Antibody mutations at a helical site on a Streptomyces DUF3562 protein

One arginine stands out on this DUF3562 domain-containing protein from Streptomyces. It projects from a helix and meets both chains of the starting antibody Fv, lying against heavy CDR3 while pairing with acidic side chains from the light chain.

Target sequence: MHGHKAPEETERDAVLTVAERLKAVYAGRCAPEEIDAAVATAYAALRDRPVRAFIPVLVERRVRRMLKGPAN

Starting Fv: VH: QVQLVQSGAEVKKPGASVKVSCKASGYTFTGAYINWMRQAPGQGLEWMGWINANSGKPTYADKFQGRVTFTLDTSISTAYMELSRLRSDDTAVYYCARSLQDVDLLFAMDIWGQGTLVTVSS VL: DVVMTQSPLSLPVTLGQPASISCRSSQSLVDNFGDTFLHWYLQKPGQSPQLLIYEVSNRASGVPDRFSGSGSGTDFTLKISRVEAEDVGVYYCMQDLSLPFTFGQGTKLEIK

In silico complex, binder last:
């Protein structure tokens, strides 16, 4: 993490940080592999989104909603 | 309490520059974006751009690219907007507003400064 | 740029009566997750704008339940079930799906 990164690498690192935070939050409730898969799916769905600043928070919001299930 | 307090009104001549400050309190300054808007007399709101208070990376609306600069002084939780080569149609109230990175609000502008009137007249 | 068009631009209303404000966007405000990035702000006389409704229909903190938002895609509506004196001001719709972020022209609500 030393030196300059391309914008895509910075965005990807932010999304990976979201994934690690979610794994800590959902420890014992969801497998880490399940969280990694959900994050990857949400991130891929945002590939064409024009406002990239939103990407990490949108991924987190989407995965949290996927993990809550239908019963709210 | 969460607030944004802006610098006072300015009167400028065409061709000059103006720098408006926006001091934040009551929240973690580096956890949010600061938006800048303006509103000409009797007119609607216009988004000028925003700055990530963590990275210092600005984004400018194309209309203002090349004339506006957003900067920060994180040591005093303050954002700045500088508009150069002022024209009479830059006469407006300038607002700052925060956008939190919140999973529910996303980037909605939930707290606004009080506004700064900038008058450009010869 | 996404153009946001409000109607009416001037809305005189009798106290206690309903009010309705229309906002139309020049392109869809729906993202890939089906969320819609349309928000409403109120600017009361002499004040800064304040967030009223976010993401079409969610009331911001402290906003009374007489305010409601609806719509989809490109057509949106803000409703006030019974207008009170404190509701006077200019209402703006706003989109933040695409850069630059853009506002509607504003609808001035007045008590007649």
């Amino acid at each position: 993490m030393h030196g300059h990164k391309a914008p895509e690498e910075t965005e990807r690192d932010a999304v990976l940080t979201v994934a690690e935070r979610l794994k800590a939050v959902y420890a014992g409730r969801c497998a880490p592999e399940e969280i990694d898969a959900a994050v990857a799916t949400a991130y891929a769905a945002l590939r064409d989104r024009p406002v990239r600043a939103f990407i990490p928070v949108l991924v987190e919001r989407r995965v949290r909603r996927m993990l809550k299930g239908p019963a709210n | 309490q969460v607030q944004l307090v802006q610098s006072g009104a300015e009167v400028k001549k065409p061709g000059a520059s103006v720098k408006v400050s926006c001091k934040a309190s009551g929240y973690t300054f580096t956890g949010a974006y600061i938006n800048w808007m303006r509103q000409a007399p009797g007119q609607g709101l216009e988004w000028m751009g925003w700055i990530n208070a963590n990275s210092g990376k600005p984004t400018y609306a194309d209309k203002f690219q090349g004339r506006v600069t957003f900067t920060l002084d994180t040591s005093i939780s303050t954002a700045y907007m500088e508009l150069s080569r002022l024209r009479s149609d830059d006469t407006a109230v300038y607002y700052c507003a925060r956008s939190l990175q919140d999973v529910d609000l996303l980037f909605a502008m939930d707290i606004w400064g009080q506004g700064t009137l900038v008058t450009v007249s010869s | 740029d996404v153009v946001m068009t409000q109607s009416p631009l001037s809305l005189p209303v009798t106290l206690g009566q309903p009010a309705s404000i229309s906002c139309r966007s020049s392109q869809s405000l729906v993202d890939n997750f089906g969320d819609t990035f349309l928000h409403w702000y109120l600017q009361k006389p002499g004040q800064s704008p304040q967030l009223l409704i976010y993401e079409v229909s969610n009331r911001a903190s402290g906003v009374p339940d007489r305010f409601s938002g609806s719509g989809s895609g490109t057509d949106f509506t803000l409703k006030i079930s019974r207008v009170e004196a404190e509701d006077v001001g200019v209402y703006y719709c706003m989109q933040d799906l695409s850069l630059p972020f853009t506002f509607g022209q504003g609808t001035k609500l007045e008590i007649k």

All structures and effects here are computed, and none has been checked by experiment. Numbering runs sequentially along each chain, without an antibody scheme. Antibody residues are labelled heavy or light, and the rest, like that arginine, Arg61, belong to the target. Each variant is built on and compared with the baseline, the best design so far.

The first variant has asparagine in place of light Leu97, a CDR3 residue that only grazes the target loop at Arg49, Pro50 and Val51. Predicted binding is improved, and this becomes the baseline. The new residue hydrogen-bonds to Arg49 through its own backbone, while heavy Trp50 loses contact with Phe54. Since the bond comes from the main chain, asparagine may help by letting the CDR settle differently.

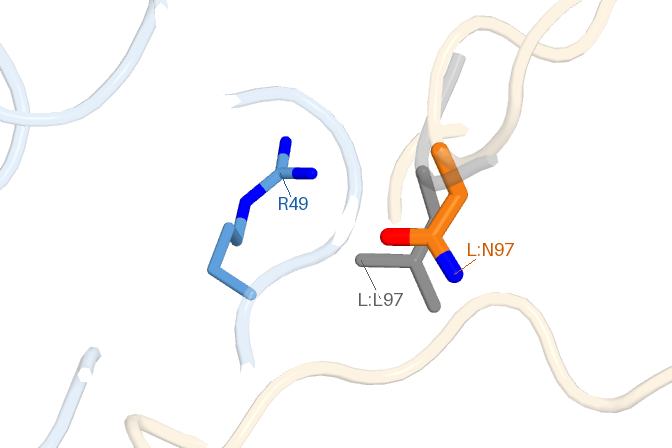
Asparagine (orange) in place of light Leu97 (gray), with target Arg49 in blue. Only one of the repeated predictions is pictured each time, with dashes for its possible hydrogen bonds; the discussion ignores those that don't recur across predictions.

Next come tyrosine in place of light Glu55, which forms a salt bridge from CDR2 to Arg61, and asparagine in place of light Phe101, which rests on Val51 from CDR3. The result is a large predicted loss. The complex cannot be modelled reliably, so either the missing charge or the missing ring could be responsible.

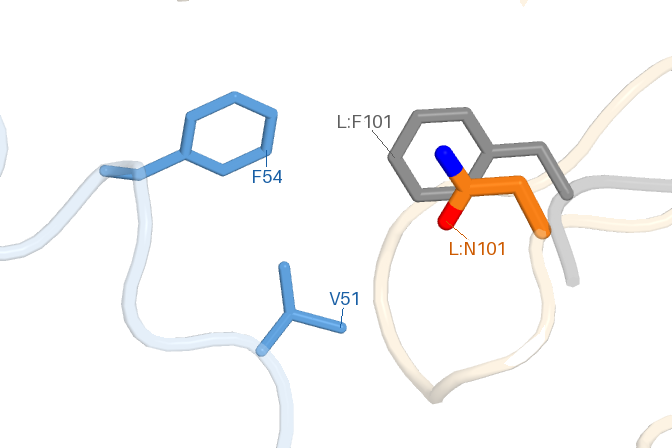
Asparagine in place of light Phe101, with target Val51 and Phe54.

Light Phe37, in CDR1, lies against Arg49, Phe54 and Leu58. With histidine in its place, the antibody is predicted to bind far worse. No dependable binding geometry emerges, but a smaller, more polar ring is plausibly a poor match for this largely hydrophobic patch.

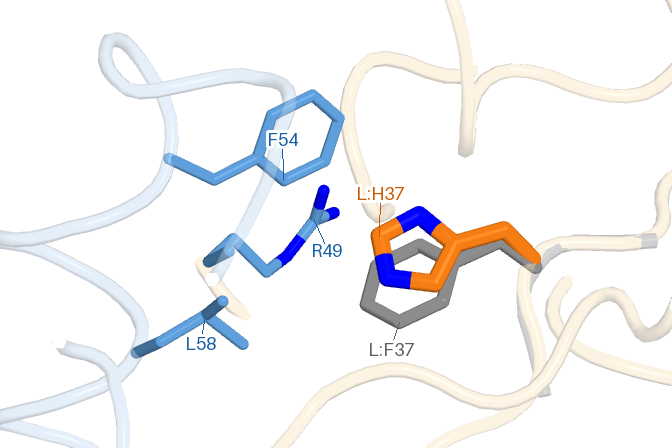
Histidine in place of light Phe37, overlaid on the baseline pose with target Arg49, Phe54 and Leu58.

Another variant combines glutamate in place of heavy Lys57, a CDR2 residue with no persistent target contact, and proline in place of heavy Gln101, which brushes Val57 from CDR3. Predicted affinity is higher, and both mutations join the baseline. The contacts stay as they were and do not explain the gain. Proline might stiffen the loop, or glutamate might complement the arginine-rich site from a distance, but their effects cannot be separated.

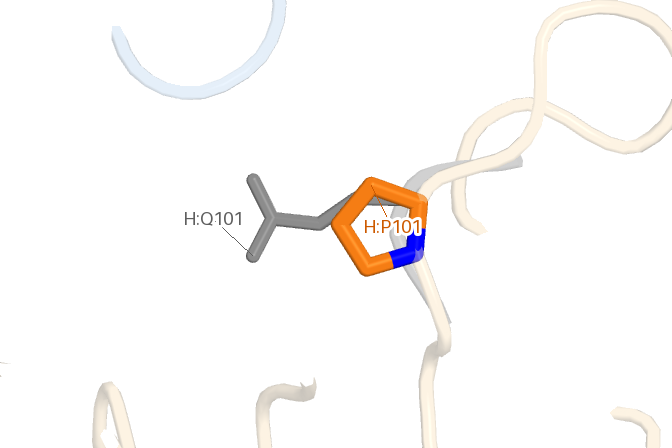
Proline in place of heavy Gln101, with no target residue near enough to show.

Threonine in place of light Ser98 adds a methyl group where CDR3 skims Pro50 and Val51. Predicted binding is essentially unchanged, so the baseline keeps serine. Threonine makes the same glancing contact, suggesting that the methyl finds little to bury itself against.

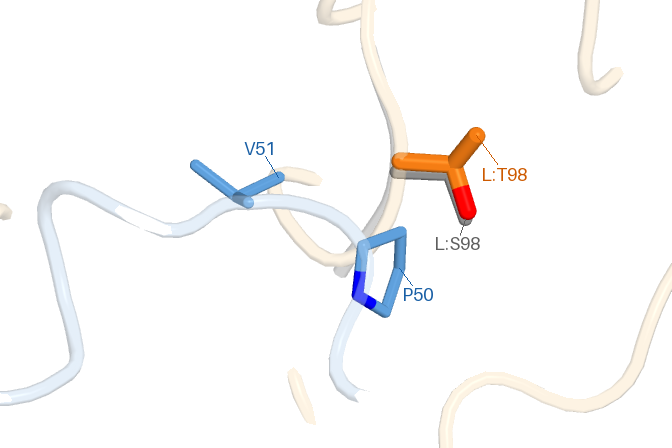
Threonine in place of light Ser98, beside target Pro50 and Val51.

Light Phe33 reaches from CDR1 to Ala42, Ala45, Leu46 and Arg62, while light Phe101 touches Val51. With threonine in place of the former and tryptophan in place of the latter, the Fv is expected to be a much weaker binder. Its placement on the target becomes uncertain. Threonine may cover too little surface, tryptophan may crowd its neighbours, or both.

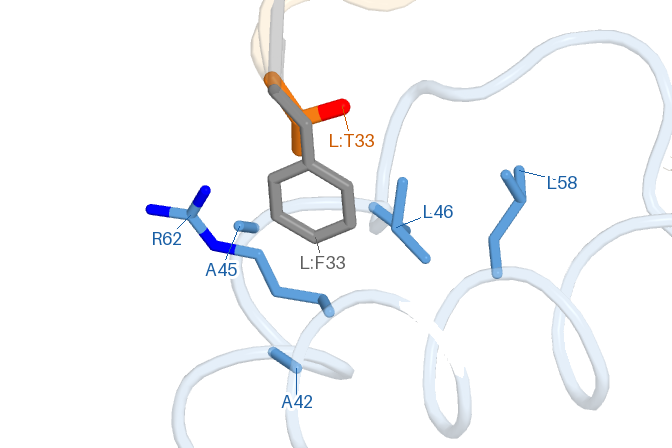
Threonine in place of light Phe33, overlaid on the baseline pose with target Ala42, Ala45, Leu46 and Arg62.

Glutamate in place of light Phe33, at that same helical patch, is paired with isoleucine in place of heavy Phe107, a CDR3 residue covering Ala53, Phe54 and Val57. Predicted affinity is lower. Glutamate retains only Arg62 and isoleucine only Phe54. Light Asp31 and light Asn32 pick up polar interactions with Arg62, but the latter gives up its bond to the Ala45 backbone, and heavy Leu106 leaves Val57. The new interactions apparently do not repay the lost packing.

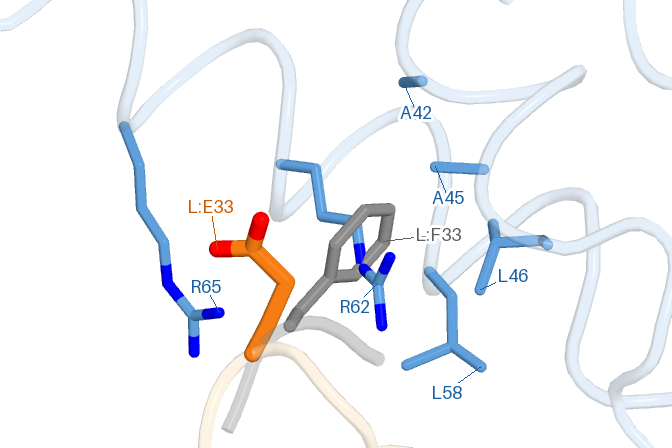
Glutamate in place of light Phe33, with target Ala42, Ala45, Leu46 and Arg62.

Tryptophan in place of light Glu55 removes that residue's salt bridge to Arg61. Predicted affinity stays about level, and the baseline keeps glutamate. The indole lies against Arg61 and light Asp31 packs against Arg49, while heavy Asp104 loses its backbone bond to Arg61 and heavy Phe107 leaves Ala53. Aromatic rings are good partners for arginine, so the new packing may roughly offset the losses.

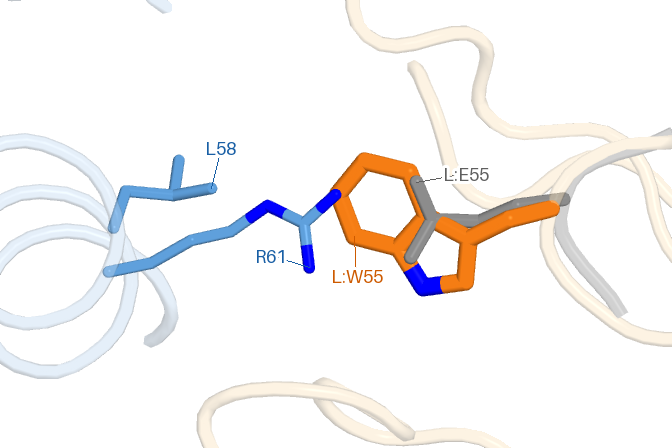
Tryptophan in place of light Glu55, near target Leu58 and Arg61.

Tyrosine in place of heavy Phe107 adds just a hydroxyl to the ring over Ala53, Phe54 and Val57. Predicted binding is sharply reduced. The contacts alone do not explain this, since tyrosine still touches Phe54 and Val57 and even hydrogen-bonds to the Ala53 backbone. Perhaps stripping water from the hydroxyl and fitting it into a snug site costs more than the bond returns.

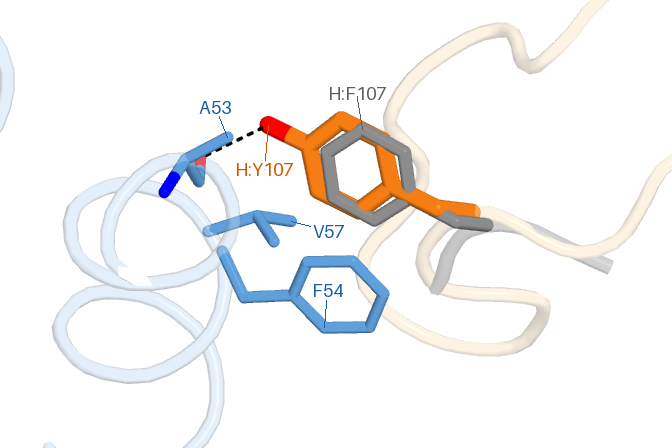
Tyrosine in place of heavy Phe107, with target Ala53, Phe54 and Val57.

Heavy Leu106, in CDR3, sits against Val57, Leu58 and Arg61, and light Phe37 covers the adjoining surface around Phe54. Asparagine in place of the leucine and serine in place of the phenylalanine give a large predicted loss. There is no trustworthy pose to inspect, though both mutations would withdraw nonpolar surface from the same target helix.

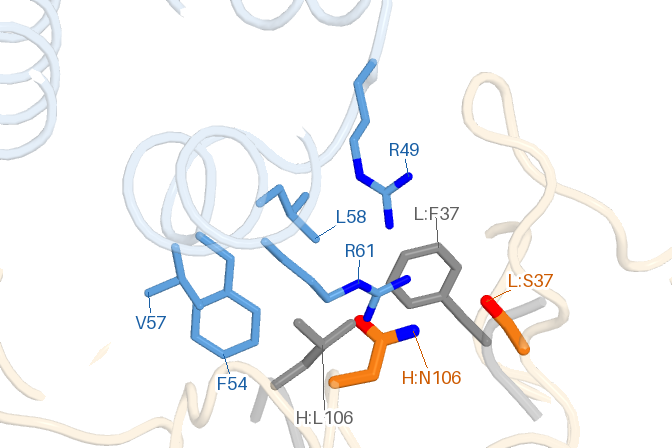
Asparagine in place of heavy Leu106 and serine in place of light Phe37, with target Phe54, Val57, Leu58 and Arg61.

The next variant has threonine in place of heavy Val103 and isoleucine in place of light Phe101. The valine, in CDR3, contacts Glu60 and Arg61 and bonds to that arginine through its own backbone, while the phenylalanine meets Val51. Predicted affinity is far lower, and no clear binding mode is found. Added polarity at one position or altered shape at the other could be the cause.

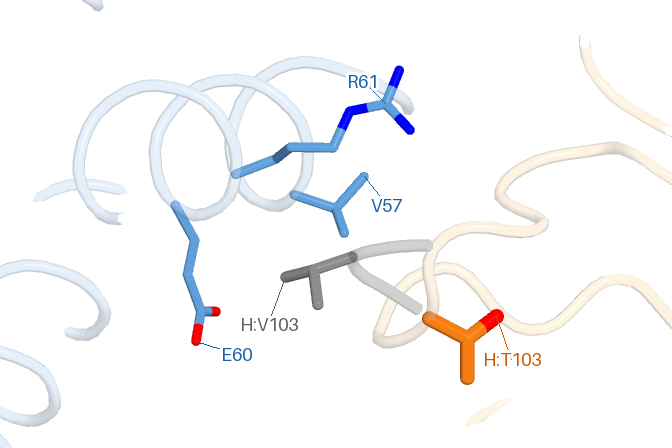
Threonine in place of heavy Val103, overlaid on the baseline pose with target Val57, Glu60 and Arg61.

Isoleucine in place of heavy Phe107 now appears alone, removing the ring that spans Ala53, Phe54 and Val57. This variant is predicted to bind much worse. Isoleucine reaches only Phe54, which light Phe37 and light Asp96 no longer contact, and heavy Asp104 loses its bond to Arg61. Heavy Pro101 gains Phe54 and light Leu99 gains Val51, but the branched side chain probably underfills the site. The loss was milder with glutamate also at light 33, a warning that effects need not add up.

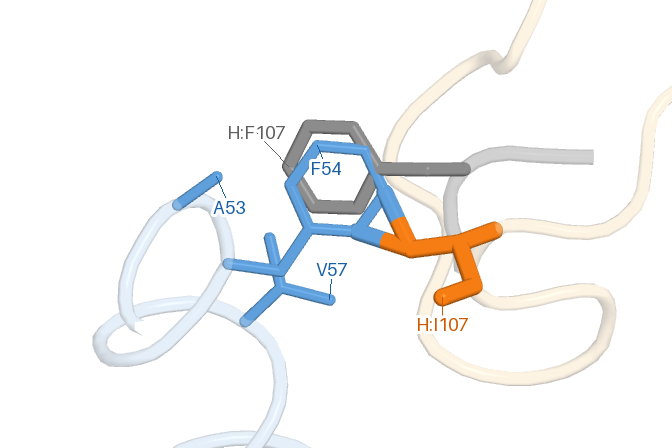
Isoleucine in place of heavy Phe107, with target Ala53, Phe54 and Val57.

Glycine in place of heavy Asp102, a CDR3 residue that scarcely reaches Val57, comes with leucine in place of light Phe33, over Ala42, Ala45, Leu46 and Arg62. Predicted binding is greatly reduced. Leucine keeps those partners and some packing appears elsewhere, but heavy Val103 and heavy Asp104 lose their backbone bonds to Arg61, and heavy Phe107 leaves Ala53. Glycine may loosen heavy CDR3, although a cost from leucine cannot be excluded.

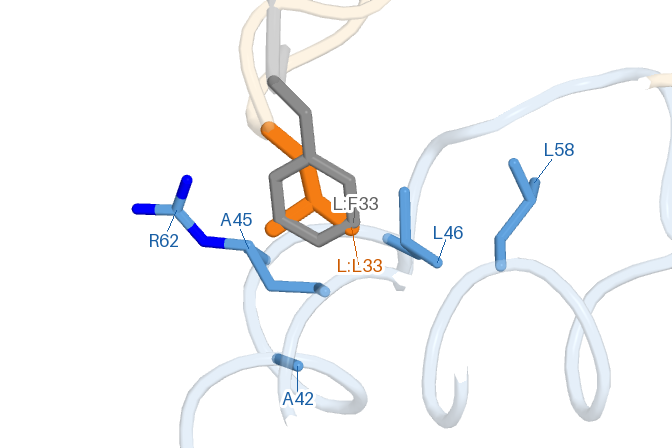
Leucine in place of light Phe33, with target Ala42, Ala45, Leu46 and Arg62.

The same glycine in place of heavy Asp102 then accompanies tyrosine in place of heavy Leu106, the residue lying on Val57, Leu58 and Arg61. This Fv is expected to be a far weaker binder. It has no well-defined position on the target, so a floppier loop and an oversized ring both remain possible explanations.

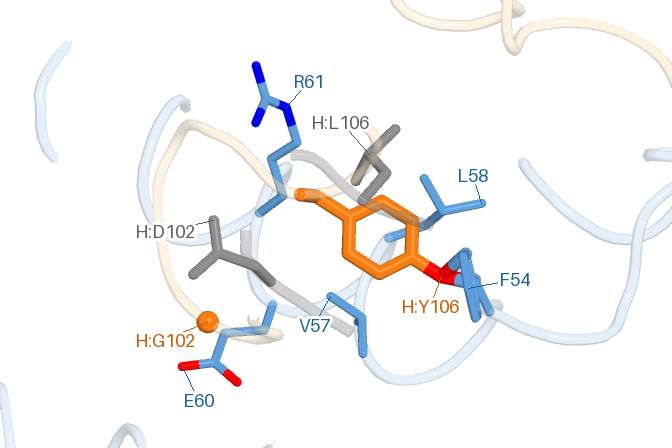
Tyrosine in place of heavy Leu106 and glycine in place of heavy Asp102, with target Val57, Leu58 and Arg61.

Light Asp35, in CDR1, forms salt bridges with Arg61 and Arg65, and light Glu55 also pairs with Arg61. Glutamine in place of the aspartate and tryptophan in place of the glutamate bring a steep predicted loss. Glutamine only hydrogen-bonds to Arg61, tryptophan leans on it, and heavy Asp104 loses its backbone bond there. Because tryptophan alone is about neutral, suspicion falls on the charge at light 35, which may matter especially once the other acid is gone.

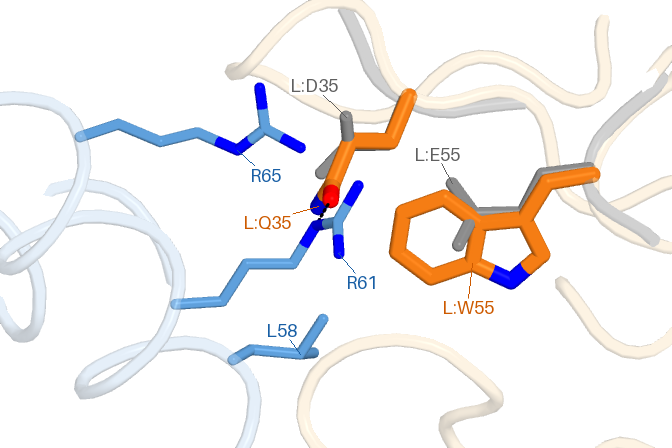
Glutamine in place of light Asp35 and tryptophan in place of light Glu55, with target Leu58, Arg61 and Arg65.

Asparagine in place of light Asp96 neutralizes a CDR3 side chain that touches Phe54. The outcome is a predicted gain, and the mutation enters the baseline. Asparagine keeps the Phe54 contact, light Asp31 packs against Arg49, and light Asp35 packs against Arg61. Meanwhile heavy Leu106 leaves Val57 and Leu58, and heavy Asp104 loses its bond to Arg61. A neutral amide is probably easier than a carboxylate to bury beside an aromatic ring.

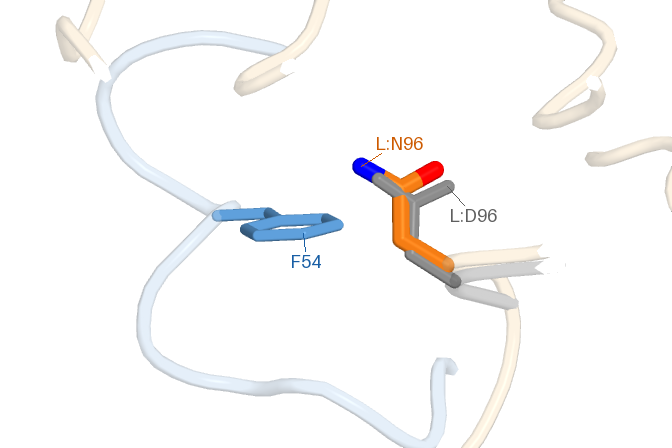
Asparagine in place of light Asp96, beside target Phe54.

Leucine in place of heavy Tyr33, which meets Ala53 from CDR1, is combined with serine in place of light Phe37, now resting on Phe54 and Leu58. Predicted affinity is much lower, with no reliable model of the complex. That fits the other replacements of light Phe37, but the heavy-chain mutation may contribute too.

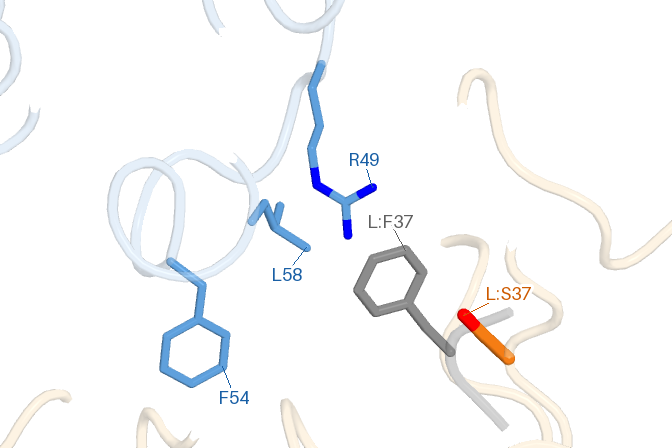
Serine in place of light Phe37, with target Arg49, Phe54 and Leu58.

Asparagine in place of light Phe33 changes only the residue covering Ala42, Ala45, Leu46 and Arg62. The variant is predicted to bind worse. Asparagine still touches Leu46 and Arg62, hydrogen-bonds to Arg62 and the Leu58 backbone, and bonds to Arg65 through its own backbone. Its CDR1 neighbours also gain contacts with Arg49 and Arg62. Packing against the alanines is lost, however, and the added polar bonds seem not to make up for it.

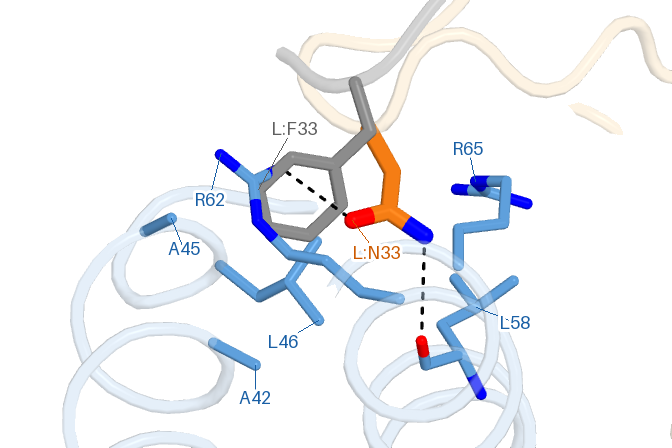
Asparagine in place of light Phe33, with target Ala42, Ala45, Leu46, Leu58, Arg62 and Arg65.

The best design overall carries glutamate in place of heavy Lys57, proline in place of heavy Gln101, and asparagine in place of both light Asp96 and light Leu97. It is predicted to bind far better than the starting Fv, and its interface is modelled with confidence.

Final Fv: VH: QVQLVQSGAEVKKPGASVKVSCKASGYTFTGAYINWMRQAPGQGLEWMGWINANSGEPTYADKFQGRVTFTLDTSISTAYMELSRLRSDDTAVYYCARSLPDVDLLFAMDIWGQGTLVTVSS VL: DVVMTQSPLSLPVTLGQPASISCRSSQSLVDNFGDTFLHWYLQKPGQSPQLLIYEVSNRASGVPDRFSGSGSGTDFTLKISRVEAEDVGVYYCMQNNSLPFTFGQGTKLEIK

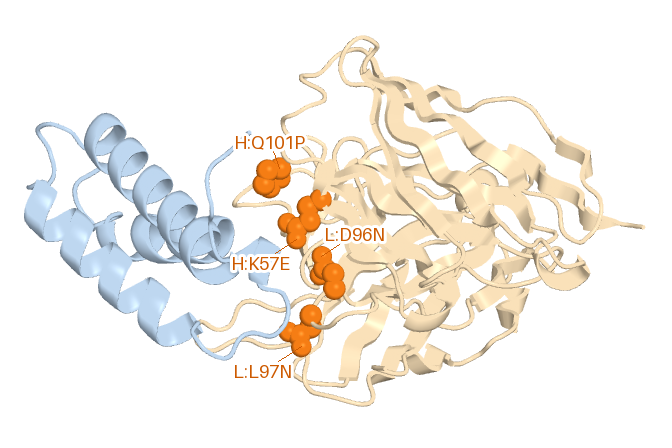
The final complex, with the target pale blue, the antibody pale orange and side chains that differ from the start as orange spheres.

For this target, the predictions favor phenylalanines over the hydrophobic faces of the helices: heavy Phe107 on Phe54 and Val57, light Phe37 on Phe54 and Leu58, and light Phe33 on Ala42, Ala45 and Leu46. Single mutations support each choice. Light Phe101, heavy Val103, heavy Leu106, heavy Tyr33 and heavy Asp102 also look worth keeping, though their evidence comes only from paired mutations.

Negative charge is favored facing Arg61 and Arg65, particularly at light 35, while light 55 accepts glutamate or tryptophan. Neutral asparagine is preferred at light 96 beside Phe54 and at light 97 beside Arg49, and heavy Glu57 and heavy Pro101 are favored as a pair. The predictions argue against removing both light-chain acids at Arg61, adding a hydroxyl at heavy 107, or trading the interface rings for smaller or more polar side chains, even when the trade brings new hydrogen bonds.